# A helical minibinder against a Labrenzia DUF995 protein

This site poses a problem of mixed chemistry. Lysine and arginine side chains lie among exposed hydrophobic and aromatic groups, so a partner has to cover greasy surface while accommodating the charges beside it. The target is a DUF995 domain-containing protein from Labrenzia sp. 011, possibly a single domain of it.

Target sequence: MKNGILFSACVAISIAMFPQASSAASYKKLVSQGYKTSKLTRSRSGSMGWFVSGRDKKYFCKMRGGSVYIGGGKMGIYTSAGRLIPIDRDAYHSKQGVKKTDAPQLKDLKAGRPRPQDVGACSFAG

The starting binder is an acidic minibinder of 88 residues that meets the target mainly through its first and third helices.

Starting sequence: SSEKAEELIELIEKIDDEYASKFEKVPSENNEELKEIWEEFQEEFQEALELMEEIKEEDEELFLELADDVEDLLSDYYMVFYFKTDDN

The predicted pose of the binder on its target:
């Protein structure tokens, strides 16, 4: 029996059992406290994300993979590892809706201007 | 870090390299080929899940550190598959 059903094993292992709340280090809270977001960078483990730095503390906040606007009317999936896989913009909008604010601009992610929903877990980094 | 964790990290990188290329080469309207690639991805991803189970038995803290990366891999390529396929 092939167990190629993509959702059952992953959902059973990970989502219900993991602490999803970071330990008071949510990106939105850090920014509201005046922390500064670096340019997009790669961690030692290969994940893309940002250093988010305050006066005394520094965090690494992972980027969520997802759909991005690339410019010139083009779109892609920008993976958590930083790969850009082009997708058709009309196909994306037919499935997701036509609101351009539903996905970030790739240049904003790279420049250290993600939206809170573009940001995953933040971990203390120094 | 354990030898299993290094093996898992290498497997994640291998899957990411391989399937980014495979999905990029196939046009959106070729649903049958995209489905075949997605099924291949799922088989190889099952290998990552098996390593995760072994890591969990040995080191739950390390398992939690790596679980997010494994979930990201699945989510990333599900989105690629979903947005490239044409249901109509």
């Amino acid at each position: 029996m092939k167990n190629g059903i993509l959702f059952s094993a992953c959902v059973a292992i990970s989502i219900a059992m993991f602490p999803q709340a970071s330990s008071a280090a949510s990106y939105k809270k850090l920014v509201s406290q005046g922390y500064k977001t670096s340019k997009l960078t790669r961690s030692r483990s290969g994940s893309m994300g940002w250093f988010v730095s305050g006066r005394d503390k520094k965090y690494f906040c992972k980027m969520r993979g997802g759909s991005v606007y690339i410019g010139g009317g083009k779109m892609g999936i920008y993976t958590s590892a930083g790969r850009l896989i082009p997708i058709d913009r009309d196909a994306y909008h037919s499935k997701q809706g036509v609101k351009k604010t539903d996905a970030p601009q790739l240049k904003d992610l790279k420049a250290g201007r993600p939206r809170p929903q573009d940001v995953g877990a933040c971990s203390f980094a120094g | 870090s354990s030898e299993k964790a290094e093996e898992l990290i290498e497997l994640i990188e291998k899957i990411d390299d391989e399937y980014a290329s495979k999905f990029e080469k196939v046009p959106s309207e070729n649903n049958e080929e995209l489905k075949e690639i997605w099924e291949e991805f799922q088989e190889e991803f099952q290998e990552a899940l098996e390593l995760m189970e072994e890591i969990k038995e040995e080191d739950e803290e390390l398992f939690l550190e790596l679980a997010d990366d494994v979930e990201d891999l699945l989510s990333d390529y599900y989105m690629v598959f979903y947005f490239k396929t044409d249901d109509n």

All structures and effects described here come from computational prediction and assessment of the interface, not from experiment. Each variant is made from the reference, the best design so far, and compared with it. Substitutions are always in the binder, and because they come in groups, their individual effects can only be inferred.

## The third helix and its neighbours

The first variant combines Glu43→Gln, Asp69→Glu and Tyr77→Ala, and the predicted effect is strongly negative. No reliable bound arrangement emerges. In the reference, Asp69 hydrogen-bonds to the target's Ser47 and forms a salt bridge with its Lys62, while Tyr77 rests on its Ile85. Lengthening the acid or removing the ring could each be costly; Glu43 has no regular partner.

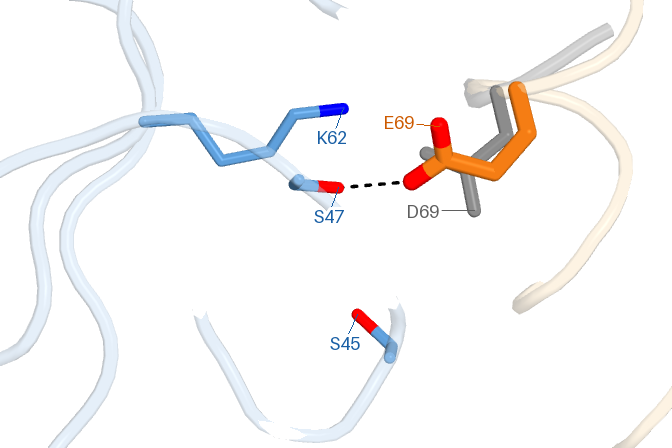
Asp69→Glu beside the target's Ser45, Ser47 and Lys62, with the old side chain in gray, the new one in orange and target residues in blue. The close-ups each come from a single predicted structure, whose polar contacts are dashed; some don't hold up in repeat predictions, and the text doesn't count them.

With Glu43→Asp, Asp68→Ser and Phe83→Trp, the modelled interaction is essentially unchanged. The binder's Phe83 lies against the target's Ile87, Tyr92 and Lys95, and tryptophan keeps these partners while reaching Ile77 and Val98. Ser68 hydrogen-bonds to the target's Lys62. The hydrophobic patch seems to accept a larger ring, but the starting design remains the reference.

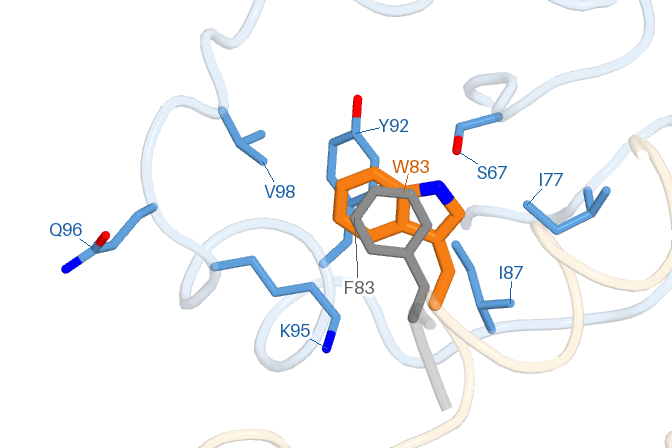
Phe83→Trp among the target's Ile77, Ile87, Tyr92, Lys95 and Val98.

Asp17→Glu, Glu53→Ala and Tyr82→Phe together have a neutral predicted effect. Glu17 lies against the target's Arg83 without the salt bridge that aspartate makes. Phe82, like tyrosine, packs against the target's Lys95 and keeps a backbone hydrogen bond to it, suggesting that the hydroxyl is dispensable.

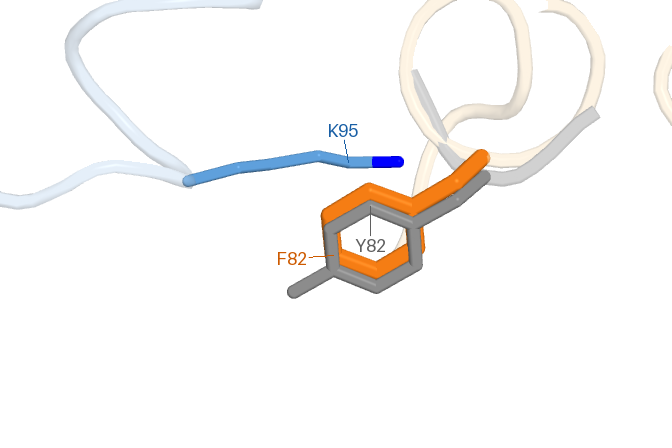
Tyr82→Phe next to the target's Lys95.

Gln42→Val, Glu71→Asn and Tyr82→Asp are predicted to diminish binding. The pose shifts, and binder position 71 moves from the target's Phe18 to its Ile15. Asp82 trades packing against the target's Lys95 for a salt bridge. A lysine offers a hydrocarbon stem as well as a charge, and covering that stem may be worth more here than pairing with the tip.

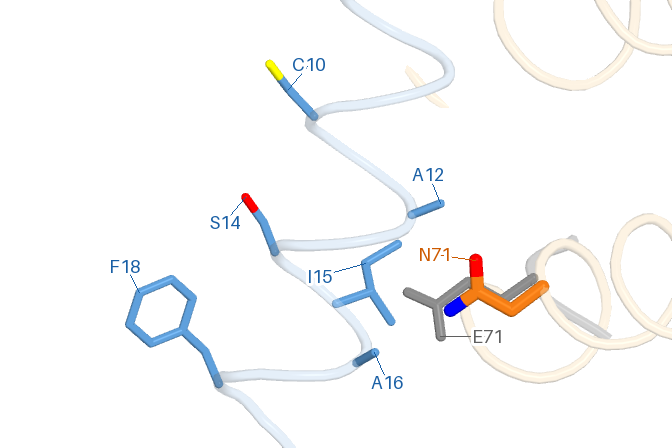
Glu71→Asn near the target's Ile15 and Phe18.

## The second helix and the edges of the site

Under Gln42→Leu, Glu43→Trp, Gln46→Asp and Leu64→Met, the modelled interface deteriorates sharply. The binder adopts a different pose, in which none of the new residues holds a steady contact. Of the old ones, only Gln42 even grazes the target, at Leu6, so direct contacts do not explain the loss.

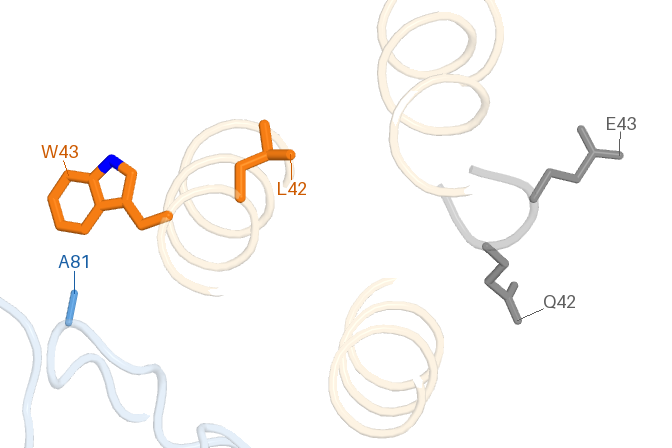
Gln42→Leu and Glu43→Trp with the target's Ala81, the old binder superimposed on the new pose.

The next variant carries Ser1→Met, Asp16→Asn, Lys35→Glu and Asp72→Asn, and the modelled interaction gets stronger. Asn16 still lies against the target's Arg83 and Asn72 against its Ser80, but their salt bridges, to Arg83 and Lys62 respectively, are gone. Positions 1 and 35 stay off the interface.

In the shifted pose, the binder's Ala20 meets the target's Arg83 and its Glu65 makes a backbone hydrogen bond with Lys62, while its Tyr77 leaves Ile85. The binder's Asp17 and Asp69 already pair with those basic residues, so neutral amides may relieve crowding of negative charge. This variant becomes the reference, with all four substitutions carried forward.

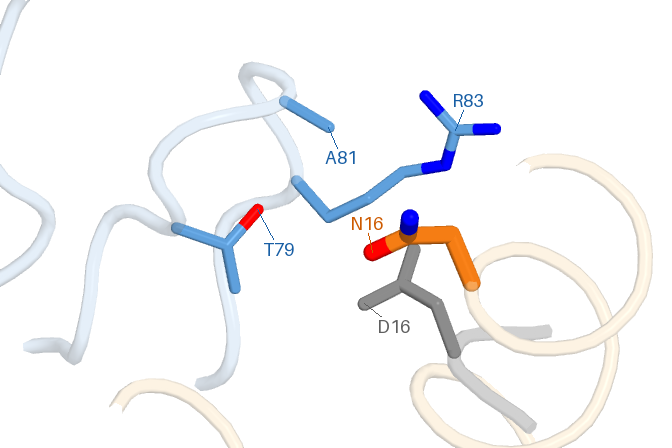
Asp16→Asn facing the target's Thr79, Ala81 and Arg83.

For Glu24→Asn, Asp68→Glu and Lys84→Phe, the predicted effect is heavily negative. The complex has no dependable pose from which to read new contacts. In the reference, Glu24 rests on the target's Pro86, while Asp68 only brushes its Lys62 and Ala121, and Lys84 its Ile87. The damage cannot be assigned among them.

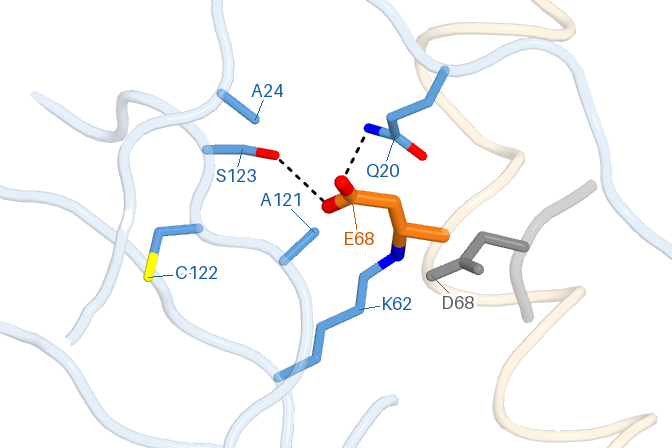
Asp68→Glu near the target's Lys62 and Ala121.

With Asn16→Asp, Gln42→Leu and Val80→Ala, the modelled interaction gets weaker. Asp16 recovers its salt bridge to the target's Arg83. Valine at binder position 80 spans the target's Ile77 and Ile85, whereas alanine reaches only Ile85. Losing that hydrophobic fit is a plausible cost, which neither the ion pair nor new packing of the binder's Phe23 and Tyr77 on Ile85 appears to repay.

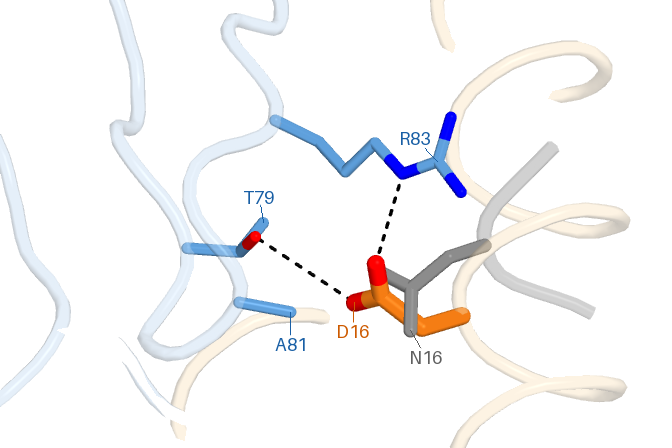
Asn16→Asp beside the target's Thr79, Ala81 and Arg83.

## The surface around the target's Lys95

Asn16→Phe, Glu24→Phe, Ser75→Lys and Phe83→Leu are predicted to diminish binding greatly. Phe16 loses touch with the target's Arg83, Phe24 scarcely reaches its Pro86, and Lys75 finds no partner. Leu83 stays in the hydrophobic patch, gaining the target's Ile77 but losing Gln96. The binder's Ala20, Asn72 and Met79 also lose packing, which suggests that the whole face is seated less well.

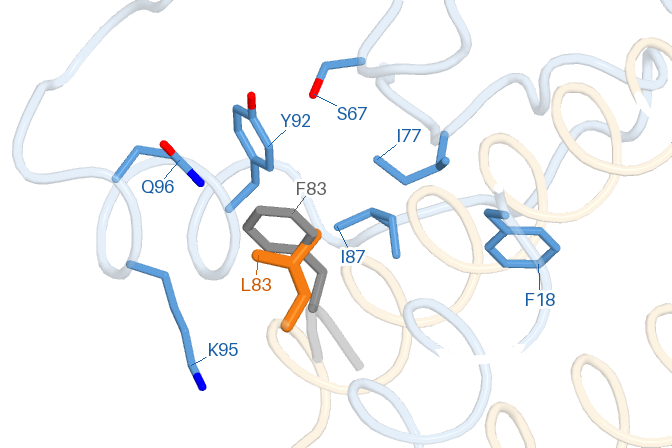
Phe83→Leu among the target's Ile77, Ile87, Tyr92, Lys95 and Gln96.

The modelled interface deteriorates severely with Glu65→Ser, Phe83→Ile and Lys84→Glu. No trustworthy pose remains. In the reference, Glu65 has its backbone bond to the target's Lys62, and Phe83 fills the patch beside Tyr92. Since tryptophan is tolerated at 83 while the leucine and isoleucine variants both fare badly, a flat aromatic face may be what fits, though the accompanying substitutions could also be responsible.

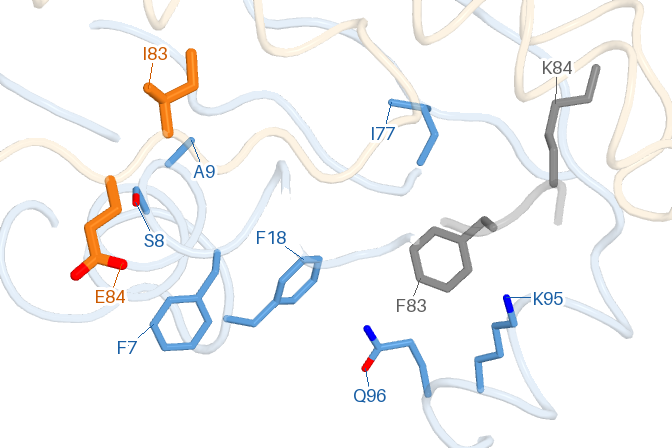
Phe83→Ile and Lys84→Glu superimposed on the reference pose, near the target's Ile77, Lys95 and Gln96.

Ser75→Val, Met79→Thr, Tyr82→Thr and Thr85→Asp have a negative predicted effect. Thr79 touches the target's Ile77 where methionine lay on Gly66, and Val75 makes no steady contact. The clearer change is at the target's Lys95: Thr82 hardly reaches it, and backbone hydrogen bonds from binder positions 82 and 85 disappear. Loosening this end of the helix probably contributes.

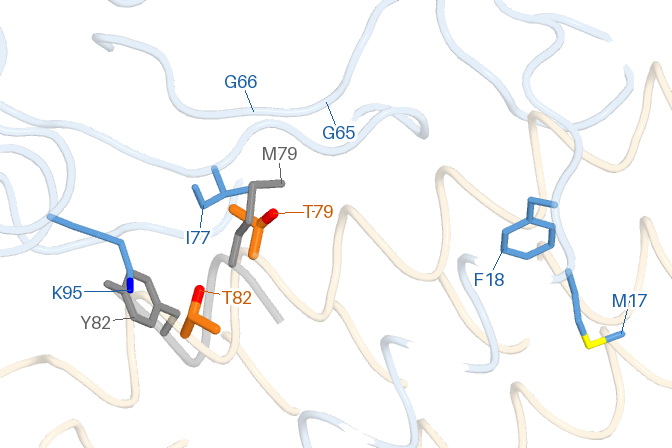
Met79→Thr and Tyr82→Thr with the target's Gly66, Ile77 and Lys95.

## The middle of the interface, around the target's Ser80

When Gln42→His, Ser75→Lys and Asp76→Leu are combined, the modelled interaction gets much weaker. The binder's Asp76 hydrogen-bonds to both the side chain and backbone of the target's Ser80. Leucine occupies the same area, against Gly65, Thr79 and Ser80, but cannot accept hydrogen bonds, and so may cover polar groups without satisfying them. His42 gains contacts with the target's Cys10 and Ser14, apparently too little to compensate.

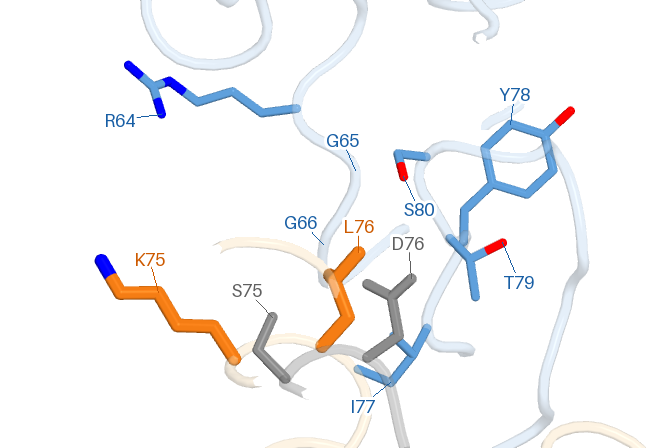
Asp76→Leu and Ser75→Lys near the target's Gly65, Thr79 and Ser80.

Glu35→Ala, Glu65→Gly, Leu74→Tyr and Asp87→Gly leave predicted binding about where it is. Tyr74 gives up leucine's packing on the target's Ala9 and Ile13, and Gly65 loses the backbone bond to its Lys62. Neither contact seems essential, and the reference stays the same.

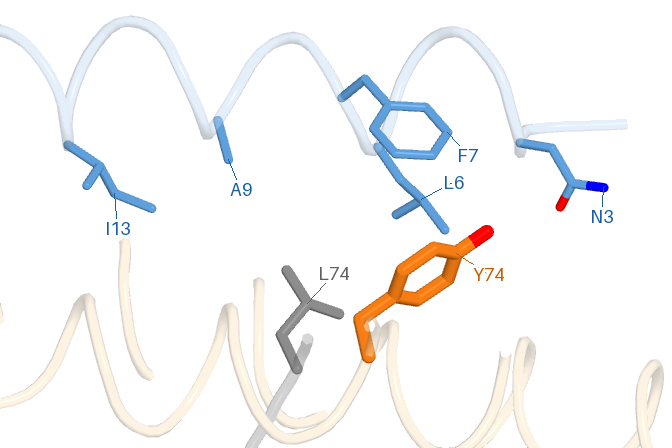
Leu74→Tyr near the target's Ala9 and Ile13.

Ile9→Phe, Asn72→Glu and Asp76→Glu produce a large negative predicted effect. Phe9 loses isoleucine's contact with the target's Ser45. Glu76 preserves the hydrogen bonds to the target's Ser80, while Glu72 leaves that serine for the backbone of Gly65. Along the helix, the binder's Glu65 and Asp69 lose hydrogen bonds to the target's Lys62 and Ser47. The longer acids may find their partners only by displacing the helix.

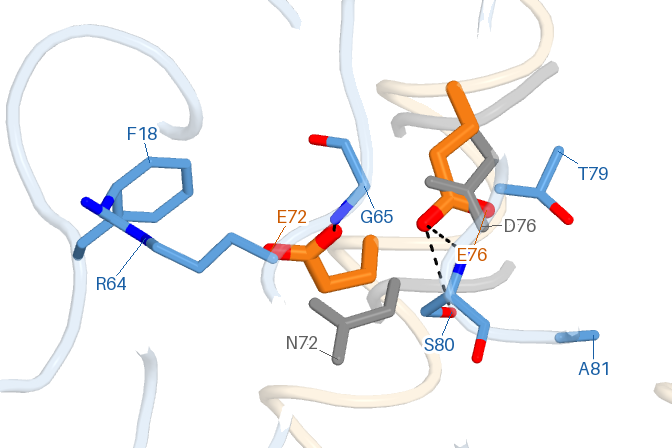
Asp76→Glu and Asn72→Glu around the target's Gly65, Thr79 and Ser80.

## The surroundings of the target's Lys62 and Arg83

With Asp68→Glu, Met79→Gln and Asp86→Ala, the modelled interface improves. Where aspartate only skims the surface, Glu68 packs against the target's Lys62, Gly120 and Ala121 and hydrogen-bonds to the Ala121 backbone. Gln79 replaces methionine's packing on the target's Gly66 with a hydrogen bond to the Gly65 backbone. Ala86 makes no steady contact, and the shifted pose brings the binder's Phe63 and Ala67 onto the target's Phe18.

Long polar side chains plausibly suit this exposed backbone. Yet Asp68→Glu also appears in the earlier variant with Glu24→Asn and Lys84→Phe, so it guarantees nothing by itself. All three substitutions are carried forward in the new reference.

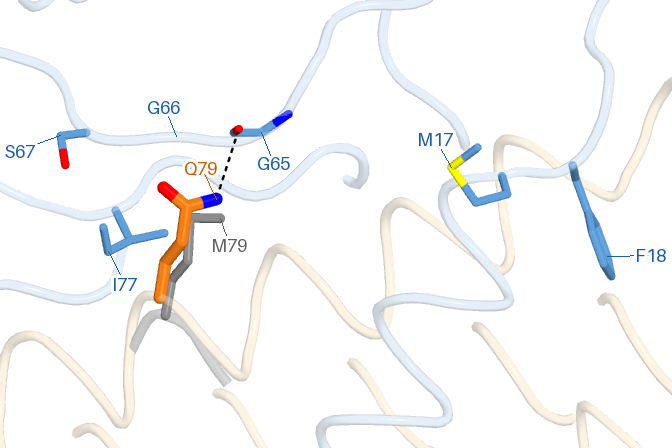
Met79→Gln beside the target's Gly65, Gly66 and Ile77.

Asn16→Glu, Gln42→Lys, Met52→Ile and Leu64→Arg make little difference to the modelled interaction. Glu16 hydrogen-bonds to the target's Thr79 and packs on its Ala81 and Arg83, all only lightly touched by asparagine. Meanwhile, Ile52 loses methionine's contact with the target's Phe18, and the binder's Gln79 loses its hydrogen bond. Gains and losses may simply cancel.

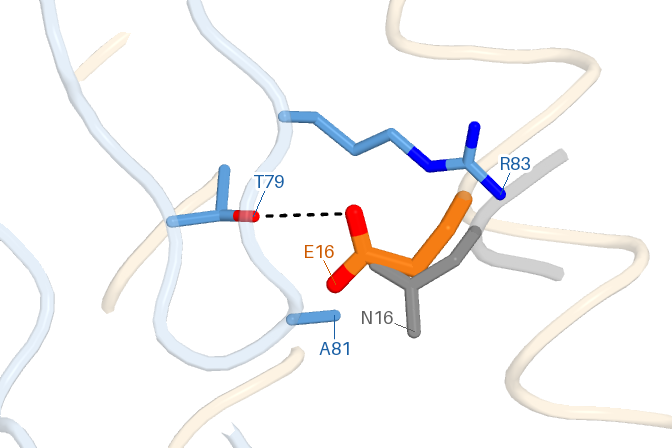
Asn16→Glu facing the target's Thr79, Ala81 and Arg83.

The predicted effect of Glu43→Val, Asn72→Phe and Gln79→Ile is also neutral. Phe72 extends beyond the target's Ser80 to Met63, Arg64 and Gly120, while Ile79 swaps a hydrogen bond for packing on its Ile77. The binder's Phe63 and Ala67 come off the target's Phe18. Both substituted interface positions seem able to take hydrophobic side chains, without net benefit.

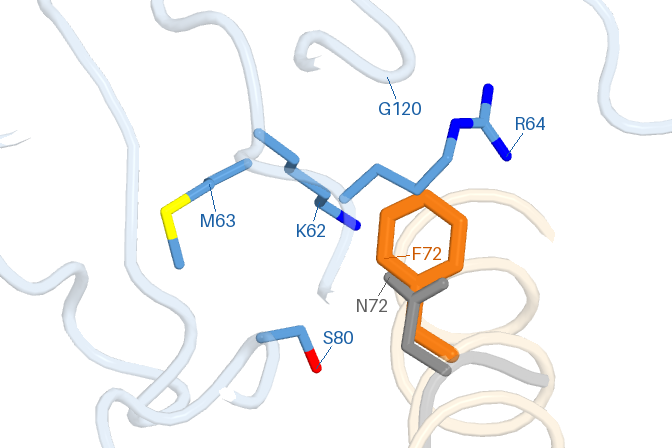
Asn72→Phe among the target's Met63, Arg64, Ser80 and Gly120.

Asp17→Asn, Gln46→Glu and Asp69→Glu are predicted to diminish binding. Asn17 makes a hydrogen bond to the target's Arg83 in place of a salt bridge. Glu69 keeps the target's Lys62 and Ser47 but loses Ser45, and the binder's Phe63 and Ala67 again leave Phe18. Both variants containing Glu69 fare poorly, consistent with the shorter aspartate fitting better between the serines and the lysine.

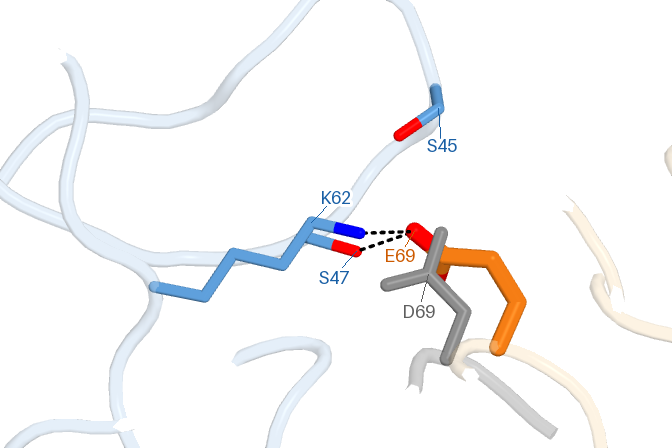
Asp69→Glu with the target's Ser45, Ser47 and Lys62.

## The complex as a whole

The best design carries Ser1→Met, Asp16→Asn, Lys35→Glu, Asp68→Glu, Asp72→Asn, Met79→Gln and Asp86→Ala. Its modelled interaction is much stronger than that of the starting design, and its interface is predicted with confidence.

Final sequence: MSEKAEELIELIEKINDEYASKFEKVPSENNEELEEIWEEFQEEFQEALELMEEIKEEDEELFLELAEDVENLLSDYYQVFYFKTADN

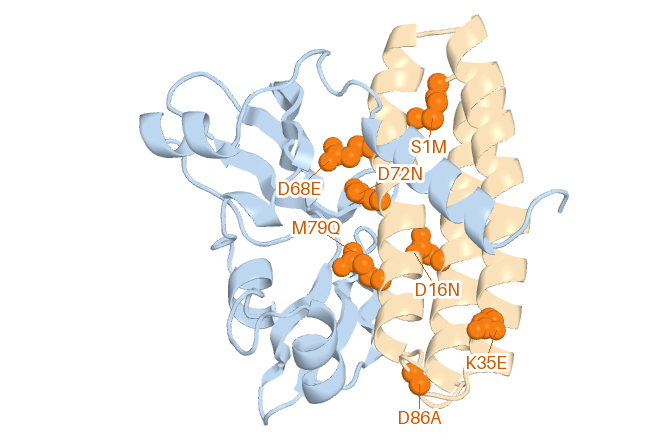
The final complex, with the target in pale blue, the binder in pale orange and side chains that differ from the start as orange spheres.

The predictions favor a binder whose third helix carries most of the interface. It should offer an aromatic ring at 83 for the target's Ile87 and Tyr92, another at 82 along Lys95, and valine at 80 across Ile77 and Ile85. Short acids appear to suit the polar anchors: Asp76 at the target's Ser80, Asp69 at Ser45, Ser47 and Lys62, and Asp17 from the first helix at Arg83.

Around those anchors, the models favor neutral asparagines at binder positions 16 and 72, with Glu68 and Gln79 reaching the target's backbone, although each pair arrives together and alternatives at 16, 72 and 79 are tolerated. Met52, Phe63, Ala67 and Glu71 cover the target's Phe18.

The predictions argue against lengthening the acids at binder positions 69 and 76, putting leucine at 76, shrinking Val80 or removing the rings at 82 and 83. Every variant that replaces Glu24 or Lys84, or puts lysine at 75, also fares badly, though always alongside other changes. An added salt bridge is no assurance of better predicted binding; what seems to count is a side chain whose length and chemistry let the rest of the helix stay seated.